A nanobody against a barstar family protein

The target is a barstar family protein from Bacteroidota.

Target sequence: MNHKTYKIKGNKIHSISDFYQEINRLFMKNENWNLGESLDALDDLLYGGYGDLFGLDKITILWKNSEESKKSLGYETTKIYYESKISQPEKYNVKKIKIDLKELQENKGKTYFEIIIEIFKSHKNIELILQ

Starting nanobody sequence: QVQLVESGGGLVQAGGSLKVSCAASGRTVINFFMAWFRQAPGKEREFVSGIFISGRTDYADSVKGRFTISRDNTKNTVSLQMDSLKPEDTAVYYCAAAESASFYDAGPSDYDYWGQGTQVTVSS

In silico complex, binder last:
């Protein structure tokens, strides 16, 4: 059984872009291209069909300093993320995004950090440990 | 830069089958999220099927079970096998590629490269 442990450096994550830089550092280091900075790209990576995850049966992810990351990818970051997309109706499904933003503002939605956590947890071969 | 060229469109009777293919040049299809879209007269371009970099596939509800997307990394092509065709499937079919997964916010603007399209006509 091929098993590997990865450490996310949470103290270096101050923005959504920083998060994807860390993901690329850990999982795409031997590729001649970079993973895109989107939740769908993250989800696809975790199926293990390419990158450093290729050929692994199980992985453990230690998210170091995760409380710092939780704050950096929290409510305000998530609000700005949705607002920037709503201003671009030619590029994004604004109707859906407005619903997501409203739910966030009513404390019924999830922050960007929480969405990332759900994505990790939705993959059975991944053990996520917040530290 | 990437060029996408569709082929294999044509006229087919309802209930029949057709396979459309998309040849890519410039870069390998393995590094893209590849999708098929279609546009019928007077309608907006709509998602049909996609294949992720991982090889995982996705389908619009209207075609699920009837269409199959596949990728041939050796020939640098993506194909859509269309079975049990209906007159409602009549459209111009477009191949599209995105450098990152963008299905979360799904829409044609999430794709960076487009082919010119191939006509599929399904007669009653």
């Amino acid at each position: 059984m091929n098993h590997k442990t990865y450490k996310i450096k949470g103290n270096k994550i101050h923005s959504i872009s920083d998060f994807y830089q860390e993901i690329n550092r850990l999982f795409m280091k031997n590729e001649n291209w970079n993973l895109g900075e989107s939740l769908d790209a993250l989800d696809d990576l975790l199926y293990g069909g390419y990158g450093d995850l290729f050929g692994l049966d199980k992985i453990t992810i230690l998210w170091k300093n995760s409380e710092e990351s939780k704050k950096s990818l929290g409510y305000e970051t998530t609000k700005i993320y949705y607002e920037s997309k709503i201003s671009q109706p030619e590029k994004y499904n604004v109707k859906k995004i407005k619903i997501d933003l409203k739910e966030l503002q009513e404390n019924k939605g999830k922050t960007y950090f929480e969405i990332i956590i759900e994505i990790f947890k939705s993959h059975k071969n991944i053990e996520l440990i917040l530290q | 830069q990437v060029q996408l060229v569709e082929s294999g469109g044509g006229l087919v009777q309802a209930g029949g089958s057709l396979k459309v293919s998309c040849a890519a040049s410039g870069r390998t299809v393995i590094n893209f999220f590849m999708a098929w879209f279609r546009q019928a007269p007077g309608k907006e371009r709509e998602f049909v099927s996609g294949i992720f970099i991982s090889g995982r596939t996705d389908y619009a509800d209207s075609v699920k079970g009837r269409f199959t997307i596949s990728r041939d990394n050796t020939k640098n092509t993506v194909s859509l096998q269309m079975d049990s065709l209906k007159p409602e499937d009549t459209a111009v079919y477009y191949c599209a590629a995105a450098e990152s997964a963008s299905f979360y916010d799904a829409g044609p603007s999430d794709y960076d490269y487009w082919g010119q399209g191939t006509q599929v006509t399904v007669s009653s």

All structures and binding effects described here are computed, not measured.

The first candidate carries S54V in CDR2, with residues numbered sequentially along each chain. It is predicted to bind less tightly than the starting design, which remains the reference, meaning the best design so far. Neither can be placed reliably on the target, so contacts cannot explain the loss.

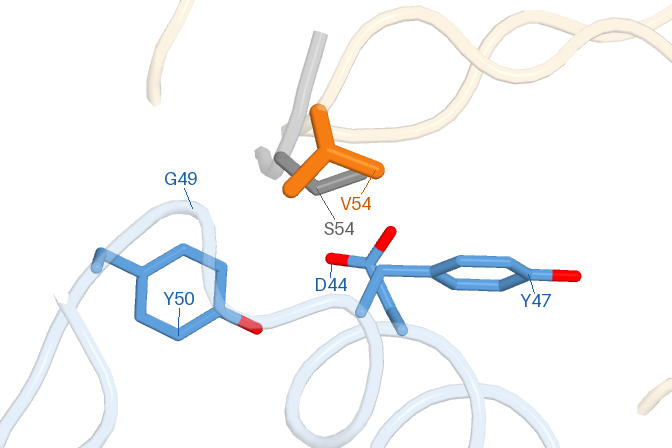
S54V near target Asp44, Tyr47 and Tyr50, with the old side chain gray, the new one orange and target residues blue. Only one of the repeated predictions is pictured each time, with dashes for its possible hydrogen bonds; some don't hold up in repeat predictions, and the text doesn't count them.

With I53P in CDR2 and S109G in CDR3, computed binding comes out stronger than for the reference. A defined complex appears, in which Pro53 rests against target Tyr50 and Gly109 grazes target Glu90 and Lys91. Proline may stiffen the loop while offering its ring to the tyrosine, though the two changes are not separated. Both enter the reference.

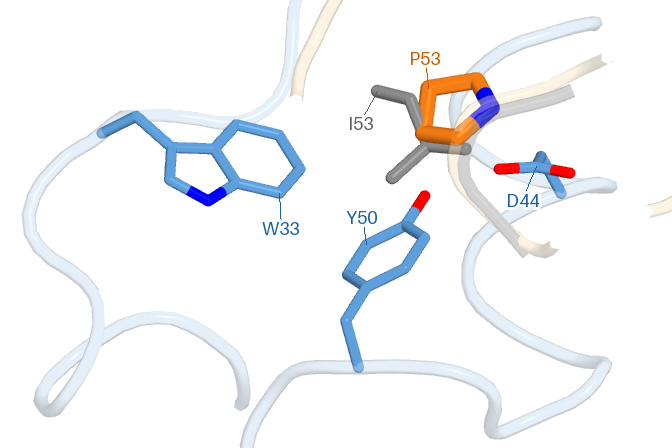
I53P with target Trp33, Asp44 and Tyr50.

Next to the reference, the candidate with D105Y, G109W and D110Y in CDR3 is predicted to bind worse. Binder Asp105 forms a salt bridge with target Lys85 and lies against target Tyr92 and Ile97, while Gly109 and Asp110 only brush the target loop around Lys91. The aromatic replacements remove the bridging charge and may crowd that loop, and the binder's placement becomes uncertain.

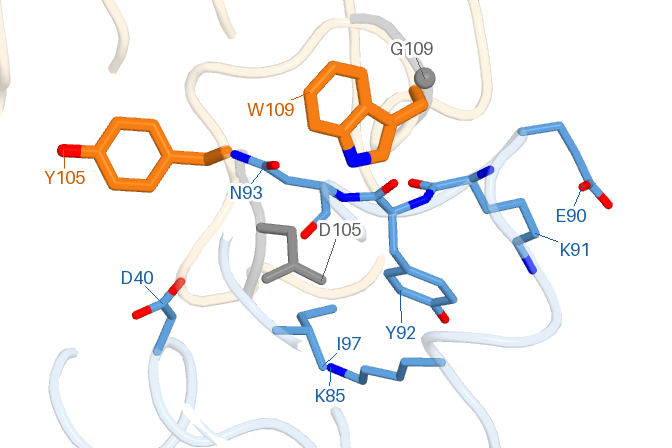
D105Y and G109W laid onto the reference pose, with target Lys85, Glu90, Lys91, Tyr92 and Ile97.

For the F103D candidate, predicted affinity holds steady. In CDR3, Phe103 leans on target Asp40. The aspartate instead makes a backbone hydrogen bond to that residue and a salt bridge to target Lys85. These gains are plausibly offset by the like charge of target Asp40 and by binder Tyr104 losing contact with target Leu39. The change is not kept.

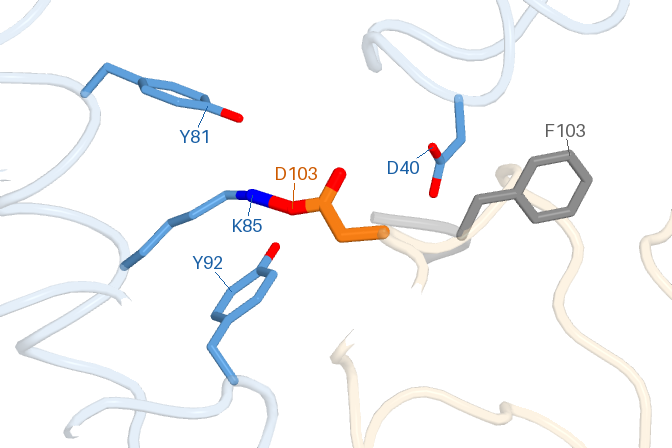
F103D with target Asp40, Tyr81, Lys85 and Tyr92, the reference laid onto the candidate's pose.

Bearing F52N and P53M in CDR2 and A101Y in CDR3, the binder is expected to bind far less strongly. In the reference, Phe52 sits against target Asp44, Pro53 meets target Tyr50, and Ala101 skims target Glu37 and Ser38. No dependable complex emerges for the candidate. Losing the CDR2 rings may undo their fit, or the tyrosine may lack room.

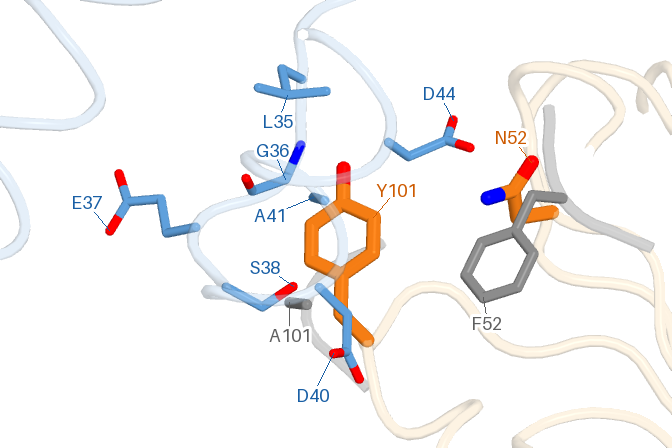
A101Y and F52N laid onto the reference pose, with target Glu37, Ser38, Ala41 and Asp44.

When S54F, D105M and D110E are introduced, the modelled complex is much weaker. Binder Ser54 hydrogen-bonds to target Asp44 through both backbone and side chain, and phenylalanine has no hydroxyl to offer. Methionine likewise cannot replace the salt bridge from Asp105 to target Lys85. These losses seem likelier causes than lengthening Asp110 beside target Lys91, but the candidate has no reliable structure to check.

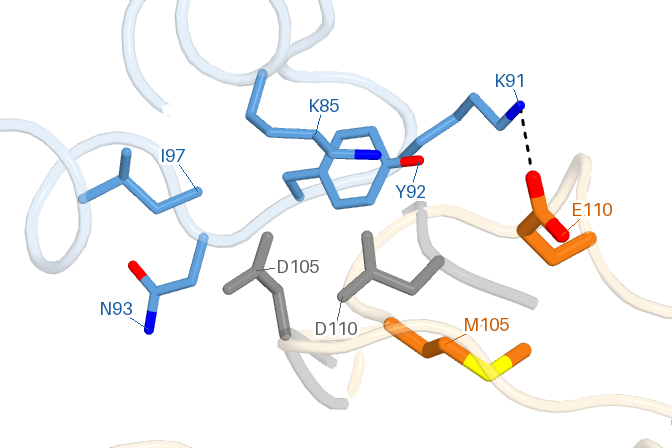
D105M and D110E with target Lys85, Lys91, Tyr92 and Ile97.

The candidate with N31L in CDR1 and F103K in CDR3 is predicted to bind less tightly than the reference. Before the changes, Asn31 lies against target Trp33 and Phe103 against target Asp40; afterwards the binding arrangement is unresolved. Lysine might seem suited to that aspartate, but target Lys85 is also within reach and could repel it. The leucine may equally be responsible.

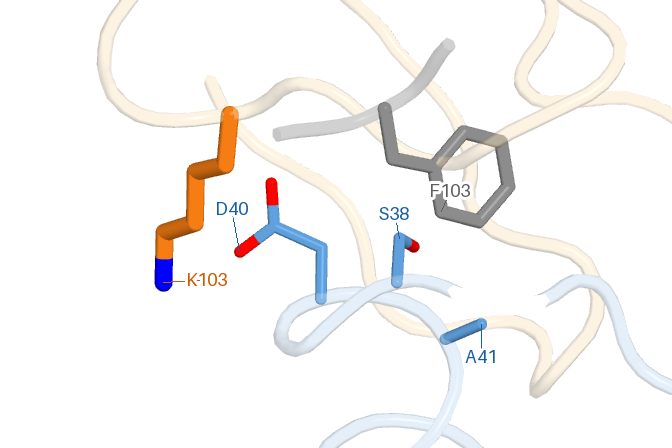
F103K laid onto the reference pose, with target Ser38, Asp40 and Ala41.

With S54T alone, computed binding comes out weaker than for the reference. Threonine retains a hydroxyl like the one Ser54 presents to target Asp44, yet the binder no longer settles into a clear position. Both threonine and the earlier valine branch next to the backbone, which suggests that this site tolerates little extra bulk.

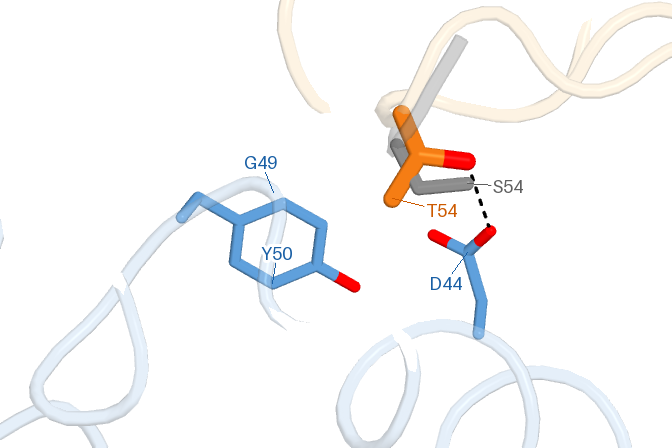
S54T with target Asp44, Gly49 and Tyr50.

Next to the reference, the candidate with S100G and Y104D in CDR3 is predicted to bind better. Where Ser100 only grazes target Ser38, Gly100 makes a backbone-to-backbone hydrogen bond with target Gly36. Tyr104 lies against target Leu39 and has a backbone hydrogen bond to target Asp40. Asp104 hydrogen-bonds to the backbone of both and to target Tyr81, and forms a salt bridge with target Lys85.

Target Leu39 and Asp40 begin a helix, where exposed backbone amides generally welcome a carboxylate, and this may outweigh the nearby negative charge. Binder Ala101, Ser102 and Phe103 also gain contacts with target Ala41, Gly36 and Ser38, respectively. Both changes are carried forward.

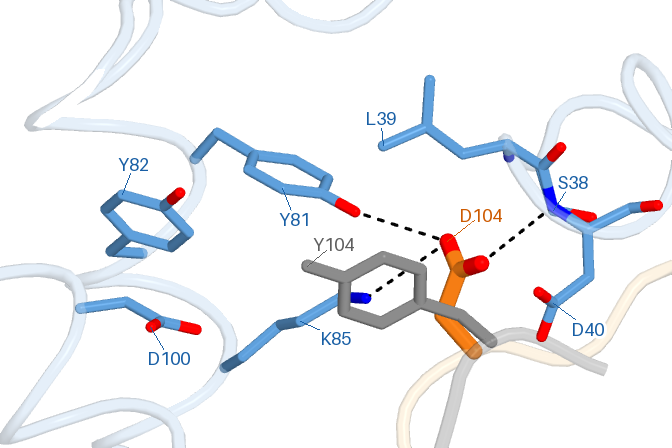
Y104D with target Ser38, Leu39, Asp40, Tyr81 and Lys85.

For the candidate with I30S and N31G in CDR1, predicted affinity improves. Ile30 has no lasting contact, while Asn31 rests on target Trp33. Their smaller replacements touch that ring only lightly, and binder Pro53 now settles against it, so trimming CDR1 may let CDR2 approach. This becomes the reference.

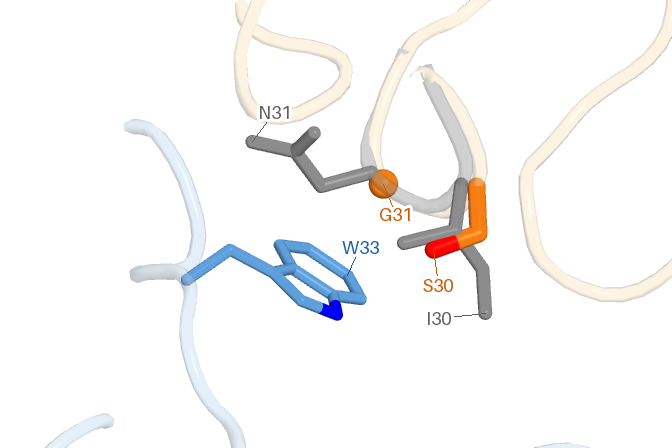
N31G and I30S with target Trp33.

Bearing D104E and G109N, the binder is expected to bind far less strongly. Glutamate keeps the links to target Tyr81 and Lys85 but loses aspartate's hydrogen bond to the backbone of target Leu39. Asn109 gains one to the backbone of target Glu90. Meanwhile Pro53 parts from target Trp33, and Ala101 from target Ala41. Either larger side chain may be displacing the binder, at a cost that local bonds do not repay.

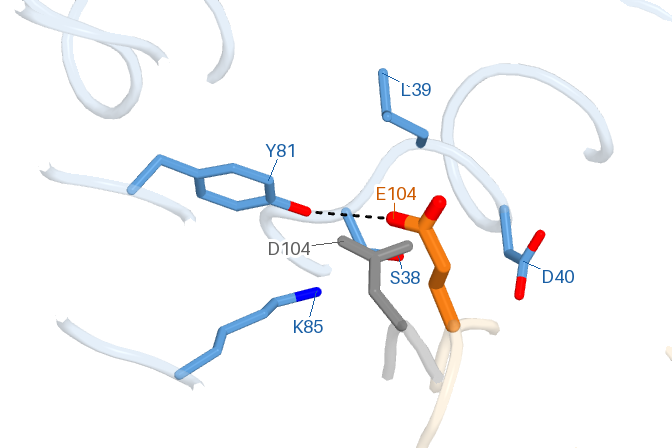
D104E with target Ser38, Leu39, Asp40, Tyr81 and Lys85.

When F52Y, F103G and D110S are introduced, the modelled complex is tighter. Tyr52 preserves the ring contact with target Asp44 and adds a hydrogen bond to target Asp40. The backbone bond at binder position 103 moves from target Ser38 to Asp40, and Ser110 sits more closely against target Lys91. Binder Asp104 loses its links to target Tyr81 and Lys85, but also its close charge opposition with target Asp40. Better accommodation of that acid may explain the gain, and all three changes are kept.

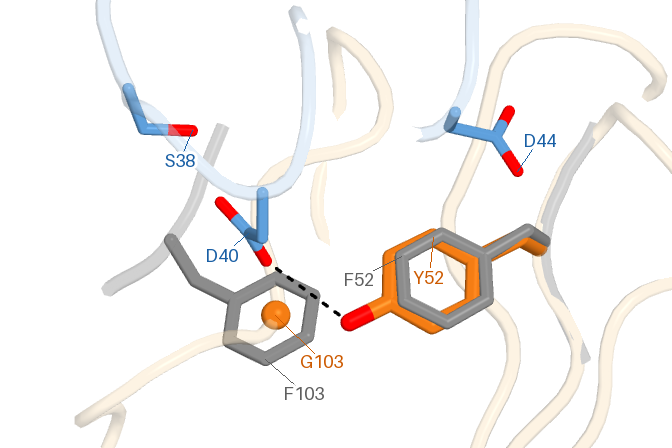
F52Y and F103G with target Ser38, Asp40 and Asp44.

The D112A candidate is predicted to bind about as tightly as the reference. Neither residue at this CDR3 position engages the target steadily, and binder Ser110 merely trades packing against target Lys91 for a hydrogen bond to its backbone. The charge appears dispensable, and the reference stands.

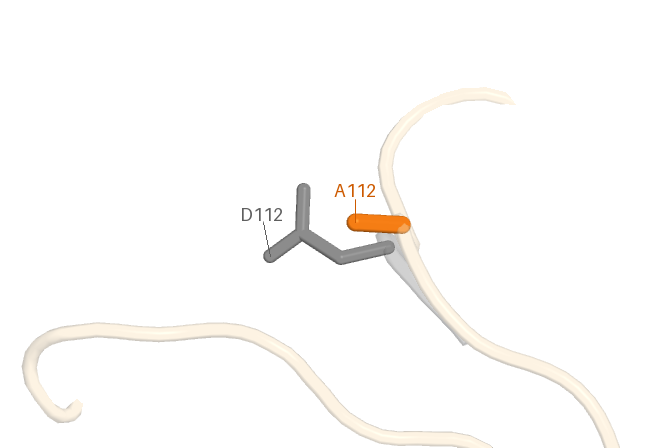
D112A, with no target residue near enough to draw.

With G100N and A101E, computed binding comes out weaker than for the reference. Asn100 contacts target Gly36 and Ser38 but lacks glycine's backbone pairing with the former, and Glu101 gives up alanine's contact with target Ala41. Binder Ser102 and Asp104 also lose hydrogen bonds. Although binder Arg56 gains a salt bridge to target Asp44, the larger residues seem to unseat this part of CDR3.

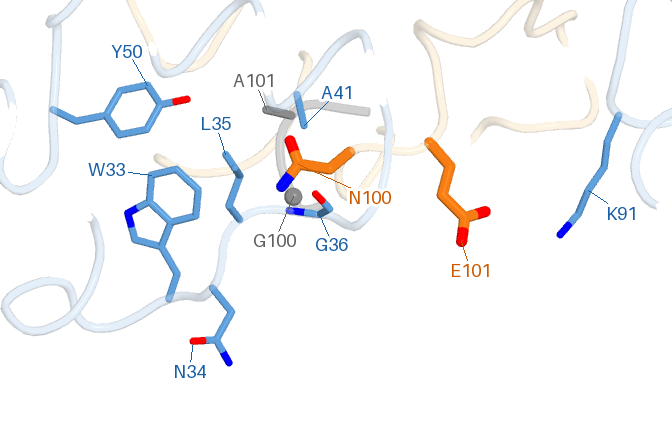
G100N and A101E with target Trp33, Gly36 and Ala41.

Next to the reference, the A98L candidate is predicted to bind better. Neither alanine nor leucine, at the base of CDR3, holds any contact with the target. Elsewhere, binder Arg56 gains a salt bridge to target Asp44, Ser110 bonds to the backbone of target Lys91, and Asp104 again nears the charge of target Asp40. Both new bonds also appear in candidates that do not improve, so the contacts leave the gain unexplained. Leucine, which may brace the loop from within, joins the reference.

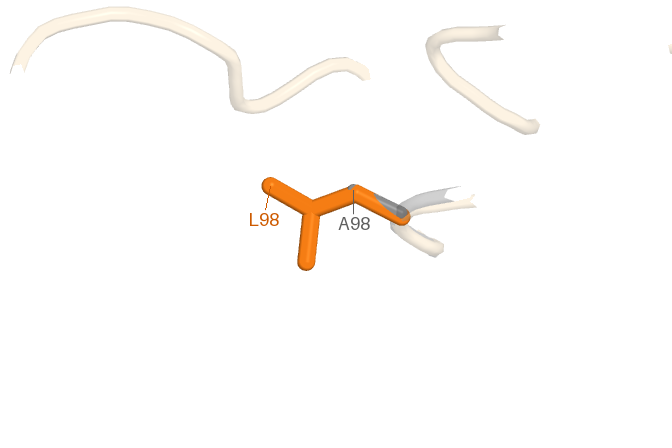
A98L, with no target residue near enough to draw.

For the candidate with A106T and G107L in CDR3, predicted affinity is essentially level. Thr106 loses alanine's backbone hydrogen bond to target Asn93. Leu107 exchanges glycine's backbone pairing with target Lys91 for packing along target Glu90, Lys91 and Tyr92, while binder Asp105 lets go of target Lys85, Asn93 and Ile97. The new packing apparently just balances these losses, and neither change is kept.

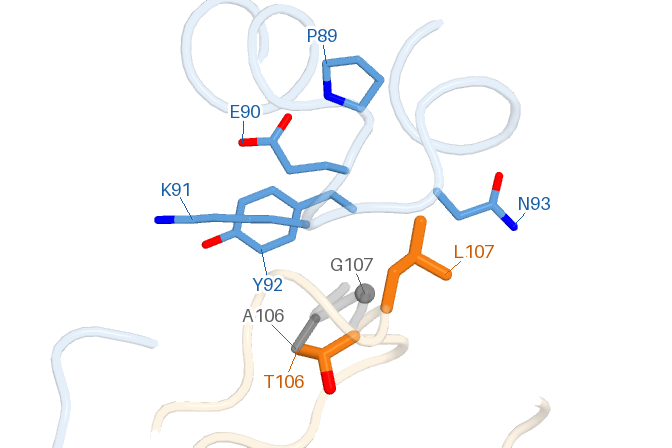
G107L and A106T with target Glu90, Lys91, Tyr92 and Asn93.

Bearing F33Y in CDR1 and G107L, the binder is expected to bind with about unchanged strength. Binder position 33 makes no sustained contact with either ring. Leu107 covers the same target loop, this time preserving the backbone bond to target Lys91, yet binder Asp105 loses the same partners. The repetition suggests that leucine gains its contacts at the expense of Asp105. The reference stays as it is.

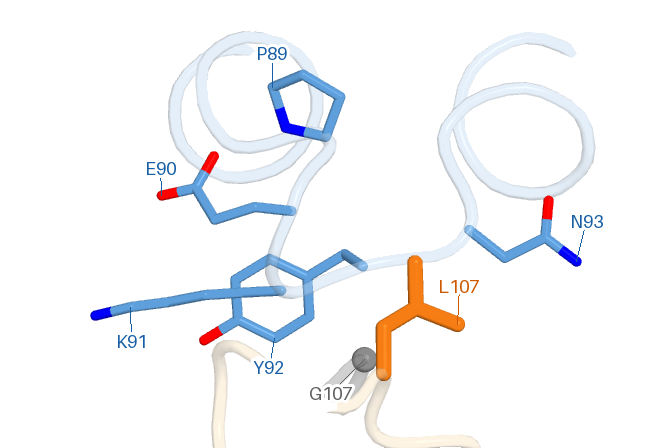
G107L with target Glu90, Lys91, Tyr92 and Asn93.

When G100Y and D104L are introduced, the modelled complex is much weaker. Tyr100 spreads over target Asn34, Leu35 and Gly36 but forfeits glycine's backbone pairing. Leu104 removes the like charge beside target Asp40, lying against it and making a backbone hydrogen bond. Farther along, binder Asp105 loses target Ile97 and Ala106 loses target Asn93. Relieving the repulsion apparently cannot make up for a disturbed CDR3, though either change could be the cause.

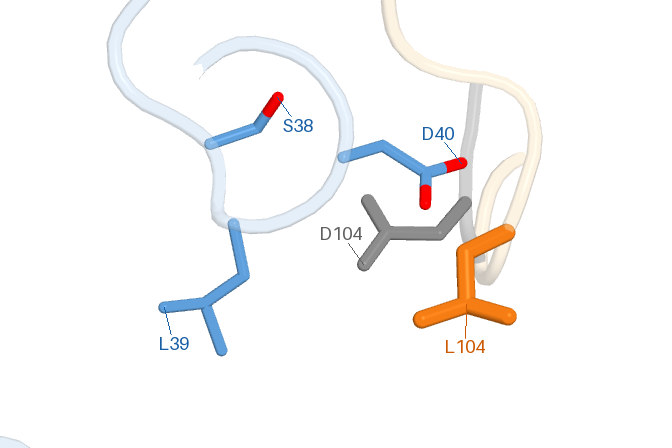
D104L with target Ser38, Leu39 and Asp40.

The best design overall is the reference established by A98L, which is predicted to bind far better than the start and has a confidently modelled interface. It carries I30S, N31G, F52Y, I53P, A98L, S100G, F103G, Y104D, S109G and D110S.

Final sequence: QVQLVESGGGLVQAGGSLKVSCAASGRTVSGFFMAWFRQAPGKEREFVSGIYPSGRTDYADSVKGRFTISRDNTKNTVSLQMDSLKPEDTAVYYCAALEGASGDDAGPGSYDYWGQGTQVTVSS

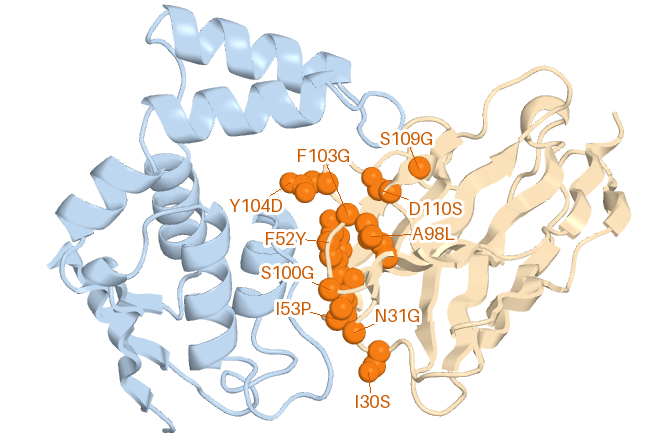
The whole final complex, with the target pale blue, the binder pale orange and side chains that differ from the start as orange spheres.

The predictions favor an interface carried by CDR2 and CDR3. In CDR2, they favor an aromatic ring at 52 against target Asp44, proline at 53 against target Trp33 and Tyr50, and a small, unbranched serine at 54 bonding to target Asp44. Binder Arg56, never varied, supplies positive charge to target Asp43 and Asp44.

In CDR3, they favor small residues that let the backbone approach: Gly100 at target Gly36, Ala101 at target Trp33 and Ala41, and Ser110 at target Lys91, along with glycines at 103 and 109. Aspartate is preferred at 104 despite the neighboring like charge, and at 105, where it pairs with target Lys85. Away from the main contacts, leucine at 98 and small residues at 30 and 31 are favored. Most of these preferences rest on grouped changes, with only Ser54 and Leu98 supported in isolation.

The predictions argue against branching or bulk at binder position 54, large residues at 100 and 101, and combinations that replace Asp104 or Asp105. Extra packing or a new salt bridge offers no expected gain when it displaces the backbone hydrogen bonds that hold CDR3 to this target.